Substitutions in a minibinder against a type-4 uracil-DNA glycosylase

The target was a type-4 uracil-DNA glycosylase from Methanosarcinales: MKNEWTTLEDVEKDILDCTACPLSETVINKVVRKGSDEPKVLFIGEAPGKNEDETGVPFCGRAGKILDELIEYMGLESSDWAVINTIKCRPPNNRNPNKKELDCCKPFLTRQIQLLDPNLIVLLGNTAEKAFCSGHKMDWGAVEMLEGKNVLKIFHPAALIYTRSRTEDQHRFLDENRHLWENE

The starting design was a 67-residue minibinder: SNPEYDEDTIENSREMLEAMRAFIAERDRKIRESGDPDPELVADLAEHQEDFRERFAGFLEMVPDLQ

The site was largely polar and basic. The binder's N-terminal loop and the start of helix 1 lay along target residues Arg95 to Lys99 and reached Lys130. Further along helix 1, Met16, Met20 and Phe23 gathered around target Tyr162. Helix 2 paired acidic side chains with target Lys50, Arg62 and Arg90, and also touched Asn94. All structures and effects on binding were computed by a predictive model, not measured. Each variant was compared with its parent, the best design up to that point.

Asp6Gln was predicted to be strongly unfavorable for binding. In the binder's loop, Asp6 had rested against target Asn98 and hydrogen-bonded to the Lys99 backbone. The variant could not be placed reliably, perhaps because the longer, neutral glutamine was a poor stand-in for a short carboxylate. The starting design remained the parent.

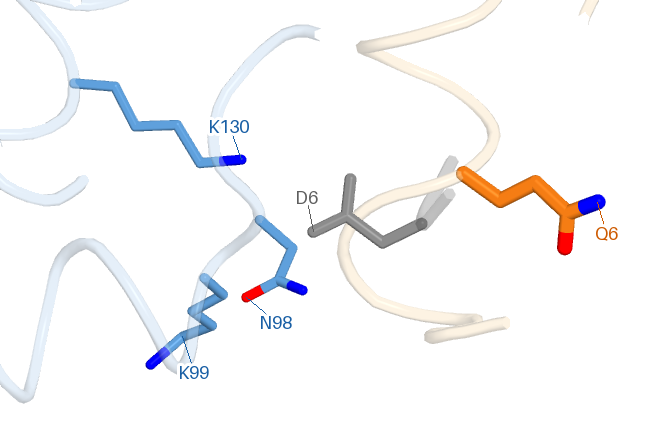
Asp6Gln is shown with the old side chain in gray, the new one in orange, and target Asn98, Lys99 and Lys130 in blue. Here and below, any dashes link polar atoms that lie close in one sampled model; some don't hold up in repeat predictions, and the text doesn't count them.

Modelled binding after Glu4Gln/Ser13Arg/Arg55Lys was far worse than that of the parent. Glu4 had formed a salt bridge with target Arg95, Ser13 had grazed target Asn96, and Arg55 had hydrogen-bonded to the backbone of target Asn94. No dependable arrangement emerged. An extra arginine facing a basic surface may have hurt, but its effect was not isolated.

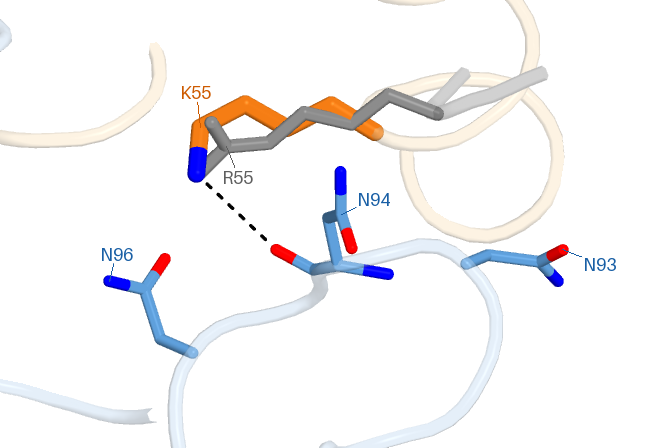
Arg55Lys is shown with target Asn93, Asn94 and Asn96.

Relative to the parent, His48Phe was expected to bind about the same. Histidine had hydrogen-bonded to target Arg62 and lain against both Arg62 and Tyr162. Phenylalanine lost the bond, kept the packing and also reached target Ile161, so added nonpolar contact may have offset the loss. It was not adopted.

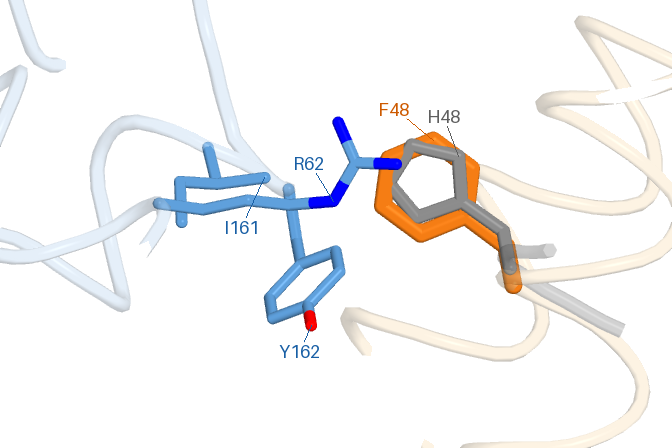
His48Phe is shown with target Arg62, Ile161 and Tyr162.

According to the model, Phe23Met likely diminished binding. Both side chains touched target Tyr162, but in the variant binder His48 no longer did. A rigid ring may have organized the packing around the tyrosine better than flexible methionine.

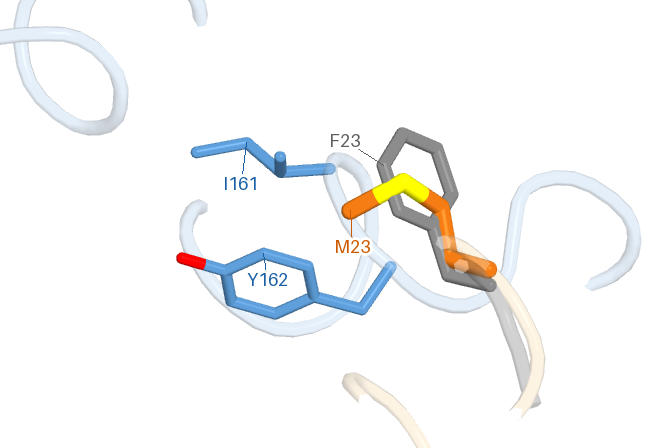
Phe23Met is shown with target Ile161 and Tyr162.

Asp8Asn/Met20Val/Arg55Glu was computed to be highly unfavorable for binding. It removed the charge paired with target Lys130, shortened a side chain on target Tyr162, and took away the hydrogen-bond donor to the backbone of target Asn94. The variant's placement was uncertain, and any of these changes could have contributed.

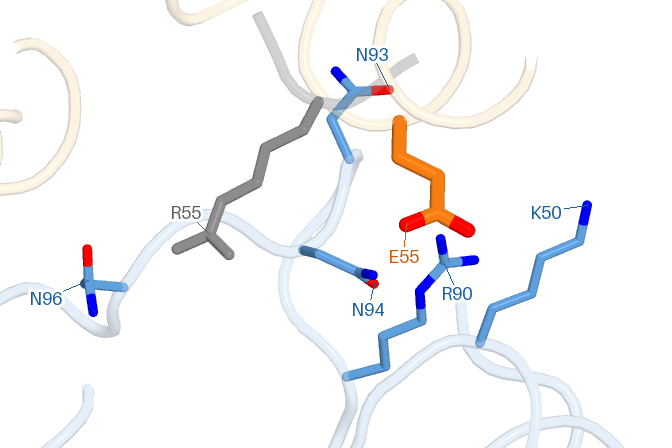
Arg55Glu, with the variant laid onto the parent's pose, is shown with target Lys50, Arg90, Asn93, Asn94 and Asn96.

Predicted binding after Asp6Leu/Asn12Ser/Arg55Val was worse than the parent's. Leu6 lost the aspartate's hold on target Asn98 and Lys99, and Val55 gave up target Asn94, merely brushing Asn93. Ser12 traded packing on target Asn96 for a hydrogen bond to Asn126. The binder shifted, with its Tyr5 and Met16 gaining contacts while Glu4 left target Arg95 and Asn98. Aliphatic side chains cannot hydrogen-bond to a backbone, which may explain part of the decline.

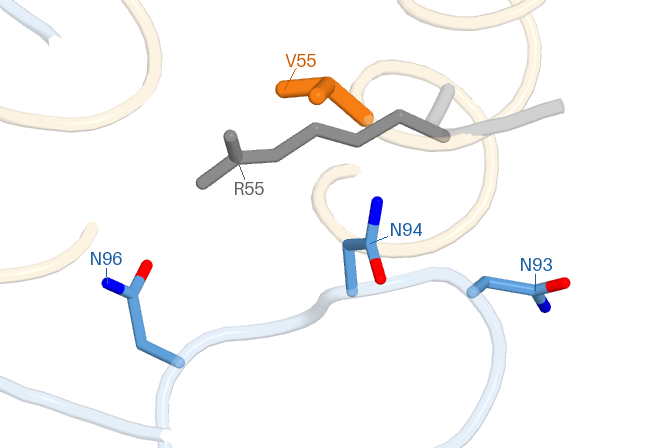
Arg55Val is shown with target Asn93, Asn94 and Asn96.

Compared with the parent, Phe23Tyr/Asp44Leu/Asp51Phe was expected to bind far worse. It added a hydroxyl to the ring on target Tyr162 and removed two acids near target Arg62, where Asp44 had made a salt bridge and Asp51 only a glancing contact. The model found no convincing complex. Hydrophobic replacements plausibly suited the arginine poorly, though the hydroxyl could also have mattered.

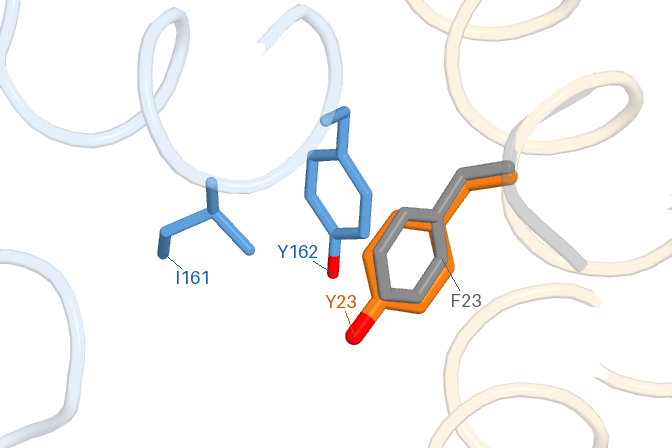
Phe23Tyr is shown with target Ile161 and Tyr162.

In the model, Glu4Asn likely had little effect on binding. Asparagine lost the salt bridge to target Arg95 but still lay against it and hydrogen-bonded to Asn98. Binder Asp6 moved from target Asn98 and Lys99 to Lys130, while binder Asn12 and Ser13 gained hydrogen bonds. Gains and losses apparently balanced, and the starting design stayed the parent.

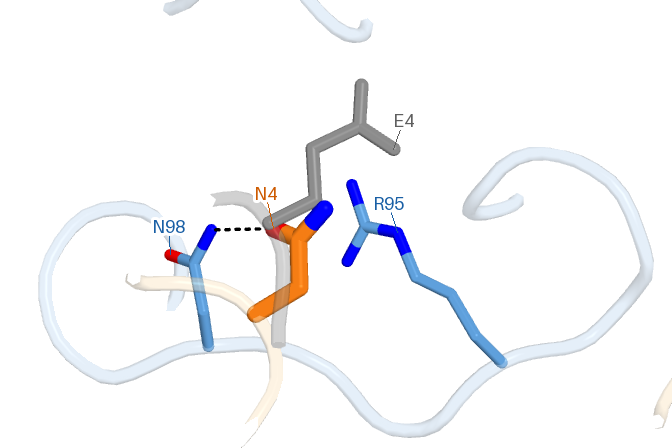
Glu4Asn is shown with target Arg95 and Asn98.

Thr9Asp was predicted to be strongly favorable for binding. Early in helix 1, threonine had touched target Asn96 and hydrogen-bonded to the Pro97 backbone. Aspartate instead formed a salt bridge with target Lys130. The binder shifted, and its Glu4 left target Arg95 to lie on Asn98 and bond with the backbone of Lys99 and Lys100. The new charge pair may have drawn the loop into a better register. This variant became the parent.

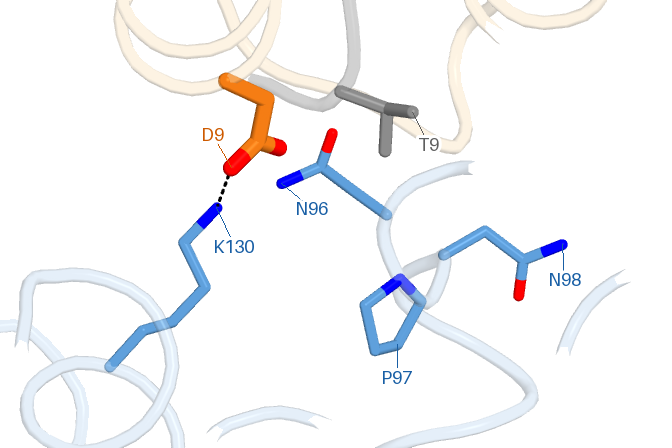
Thr9Asp is shown with target Asn96, Pro97, Asn98 and Lys130.

Computed binding after Ser13Gln/Glu54Asp/Gly58Gln fell far below that of the new parent. Position 13 still only grazed target Asn96, while Gln58 pressed against target Asn93 and Arg95, which glycine had scarcely reached. Asp54 lost the glutamate's salt bridge to target Arg90 and touched Asn93 instead. The shorter acid may have lacked the reach, although it was not tested alone.

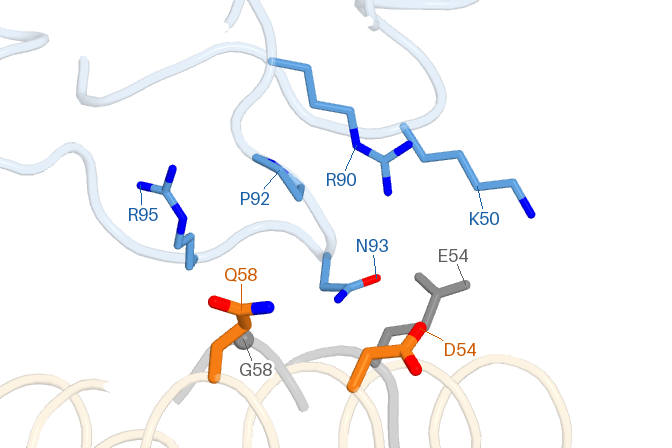
Gly58Gln and Glu54Asp are shown with target Lys50, Arg90, Asn93 and Arg95.

Relative to the parent, Phe23Glu was predicted to bind much worse. Glutamate still touched target Tyr162, while binder Asp51 replaced Asp44 as a partner of target Arg62. Partly burying a charge where an aromatic ring had been was probably costly, even on this basic target.

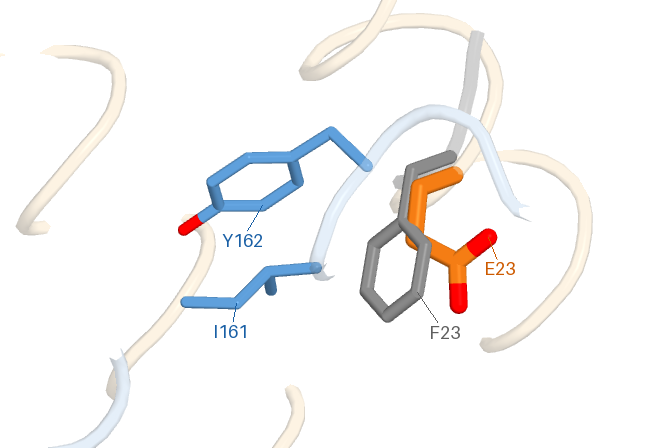
Phe23Glu is shown with target Ile161 and Tyr162.

By the model's account, Glu4Gln/Met16Phe/Arg55Lys likely enhanced binding. Gln4 gave up a salt bridge to target Lys100 but kept the bonds to the Lys99 and Lys100 backbone and added another at Lys99. Phe16 set a ring against target Ala158 and Tyr162, where methionine had been. Lys55 hydrogen-bonded to the backbone of target Asn94, which arginine had only skimmed in this parent. No single substitution could be credited. Two of them had fared badly alongside Ser13Arg in the starting design, which suggested that context mattered. All three were carried forward.

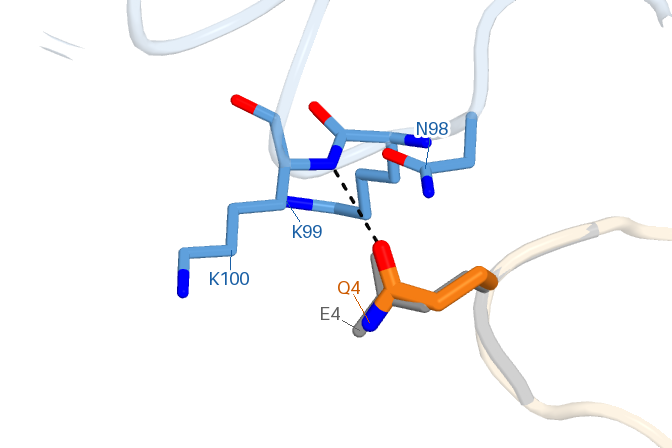
Glu4Gln is shown with target Asn98, Lys99 and Lys100.

Met20Val/Phe23Asp/Asp44Asn was modelled as unfavorable for binding. Val20 and Asp23 still touched target Tyr162, but Asn44 lost the salt bridge to target Arg62, and binder Phe16 slipped off target Ala158. Smaller side chains and a charge beside the tyrosine, together with the lost ion pair, were plausible causes.

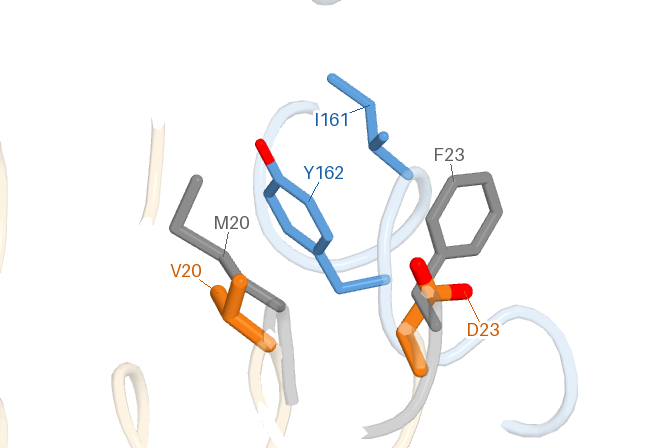
Phe23Asp and Met20Val are shown with target Ile161 and Tyr162.

Expected binding after Asp9Thr/Phe16Met/Met62Glu was worse than that of the parent. Thr9 held target Lys130 by a hydrogen bond instead of a salt bridge, and Met16 kept target Tyr162 but exchanged Ala158 for Ala159. Binder Glu62 added hydrogen bonds to target Asn96, which methionine had simply lain against. The two reversions may have outweighed those bonds, but the glutamate's own effect was unknown.

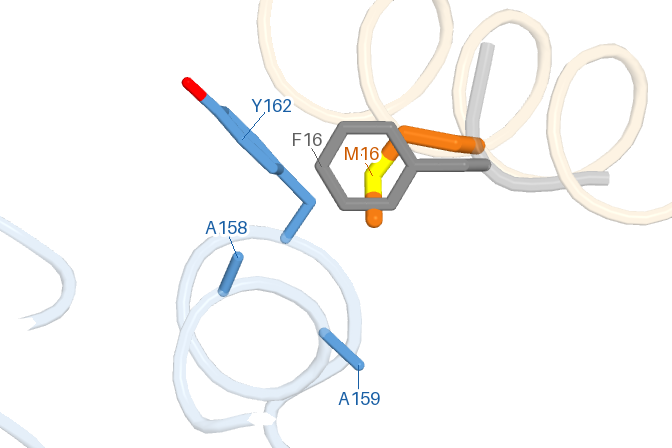
Phe16Met is shown with target Ala158, Ala159 and Tyr162.

Set against the parent, Ala25Leu was predicted to bind about equally well. Neither side chain at this helix 1 position made lasting contact with the target, so the added bulk presumably had nothing to engage. The parent was kept.

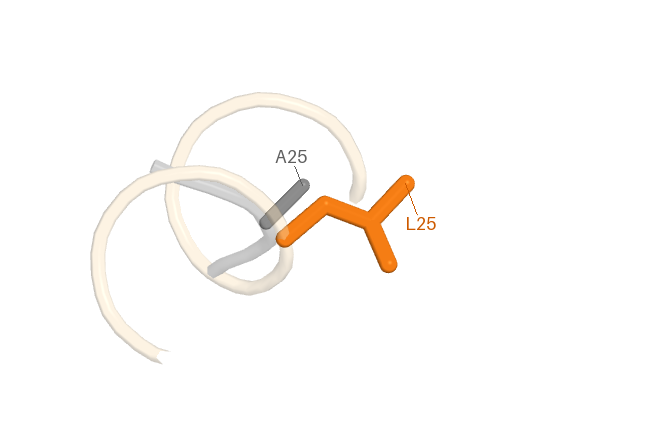
Ala25Leu is shown with no target residue close enough to draw.

The model indicated that Lys30Glu likely left binding much the same. Neither residue, also on helix 1, engaged the target steadily, which suggested that negative charge offered little without a nearby partner. It was not carried forward.

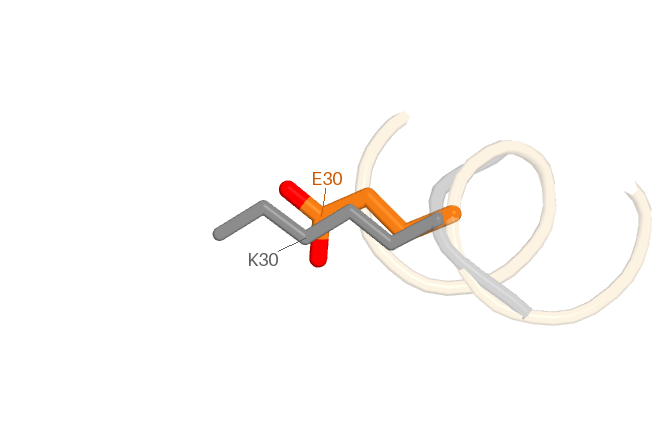
Lys30Glu is shown without target residues, none being near enough.

Met62Leu was computed to be roughly neutral for binding. On helix 2, methionine had rested on target Asn96, whereas leucine only brushed Arg95 and Asn96. Some polar contacts also disappeared, including the salt bridge from binder Glu54 to target Lys50, so the contacts did not readily explain the tie. Methionine was retained.

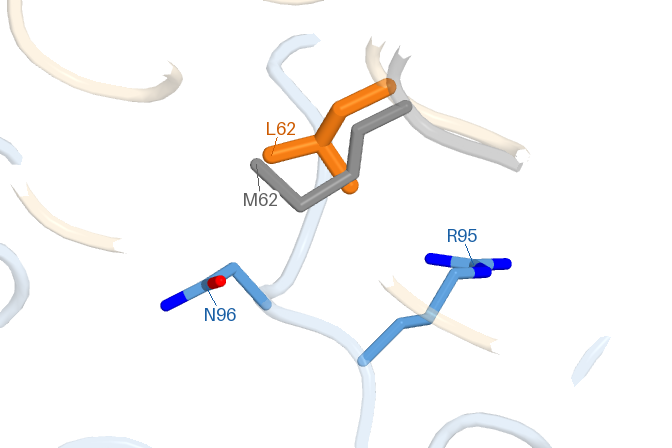
Met62Leu is shown with target Arg95 and Asn96.

The best design carried Glu4Gln/Thr9Asp/Met16Phe/Arg55Lys, had a confidently modelled interface, and was predicted to bind far better than the start: SNPQYDEDDIENSREFLEAMRAFIAERDRKIRESGDPDPELVADLAEHQEDFREKFAGFLEMVPDLQ

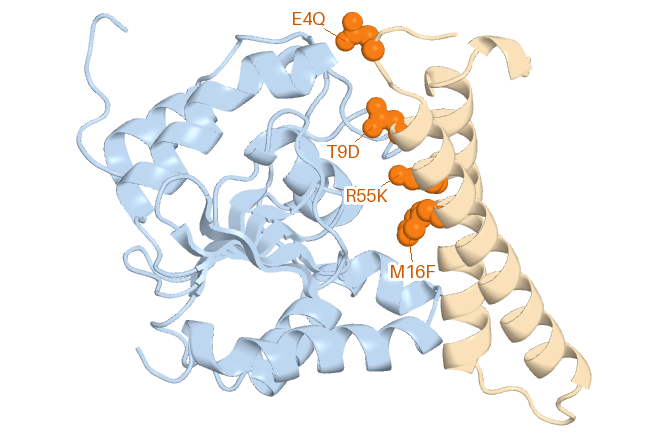
The final complex is shown with the target in pale blue, the binder in pale orange, and side chains that differ from the start as orange spheres.

Overall, the predictions favored acids placed within reach of particular target bases. The clearest case was binder Asp9, which joined Asp6 at target Lys130. In the final model, binder Asp8 also paired with target Lys137, Asp44 and Glu47 with target Arg62, and Glu54 with target Lys50 and Arg90. The target's loop backbone was met by hydrogen-bonding residues, Gln4, Tyr5 and Lys55. Around target Tyr162 the predictions favored large nonpolar side chains, most directly Phe23, with Phe16 and Met20 supported only by combined substitutions, while position 48 accepted histidine or phenylalanine. They argued against glutamine at binder position 6 and against methionine or an acid at 23, and, less certainly, against removing the charge at 44 or shortening the acid at 54.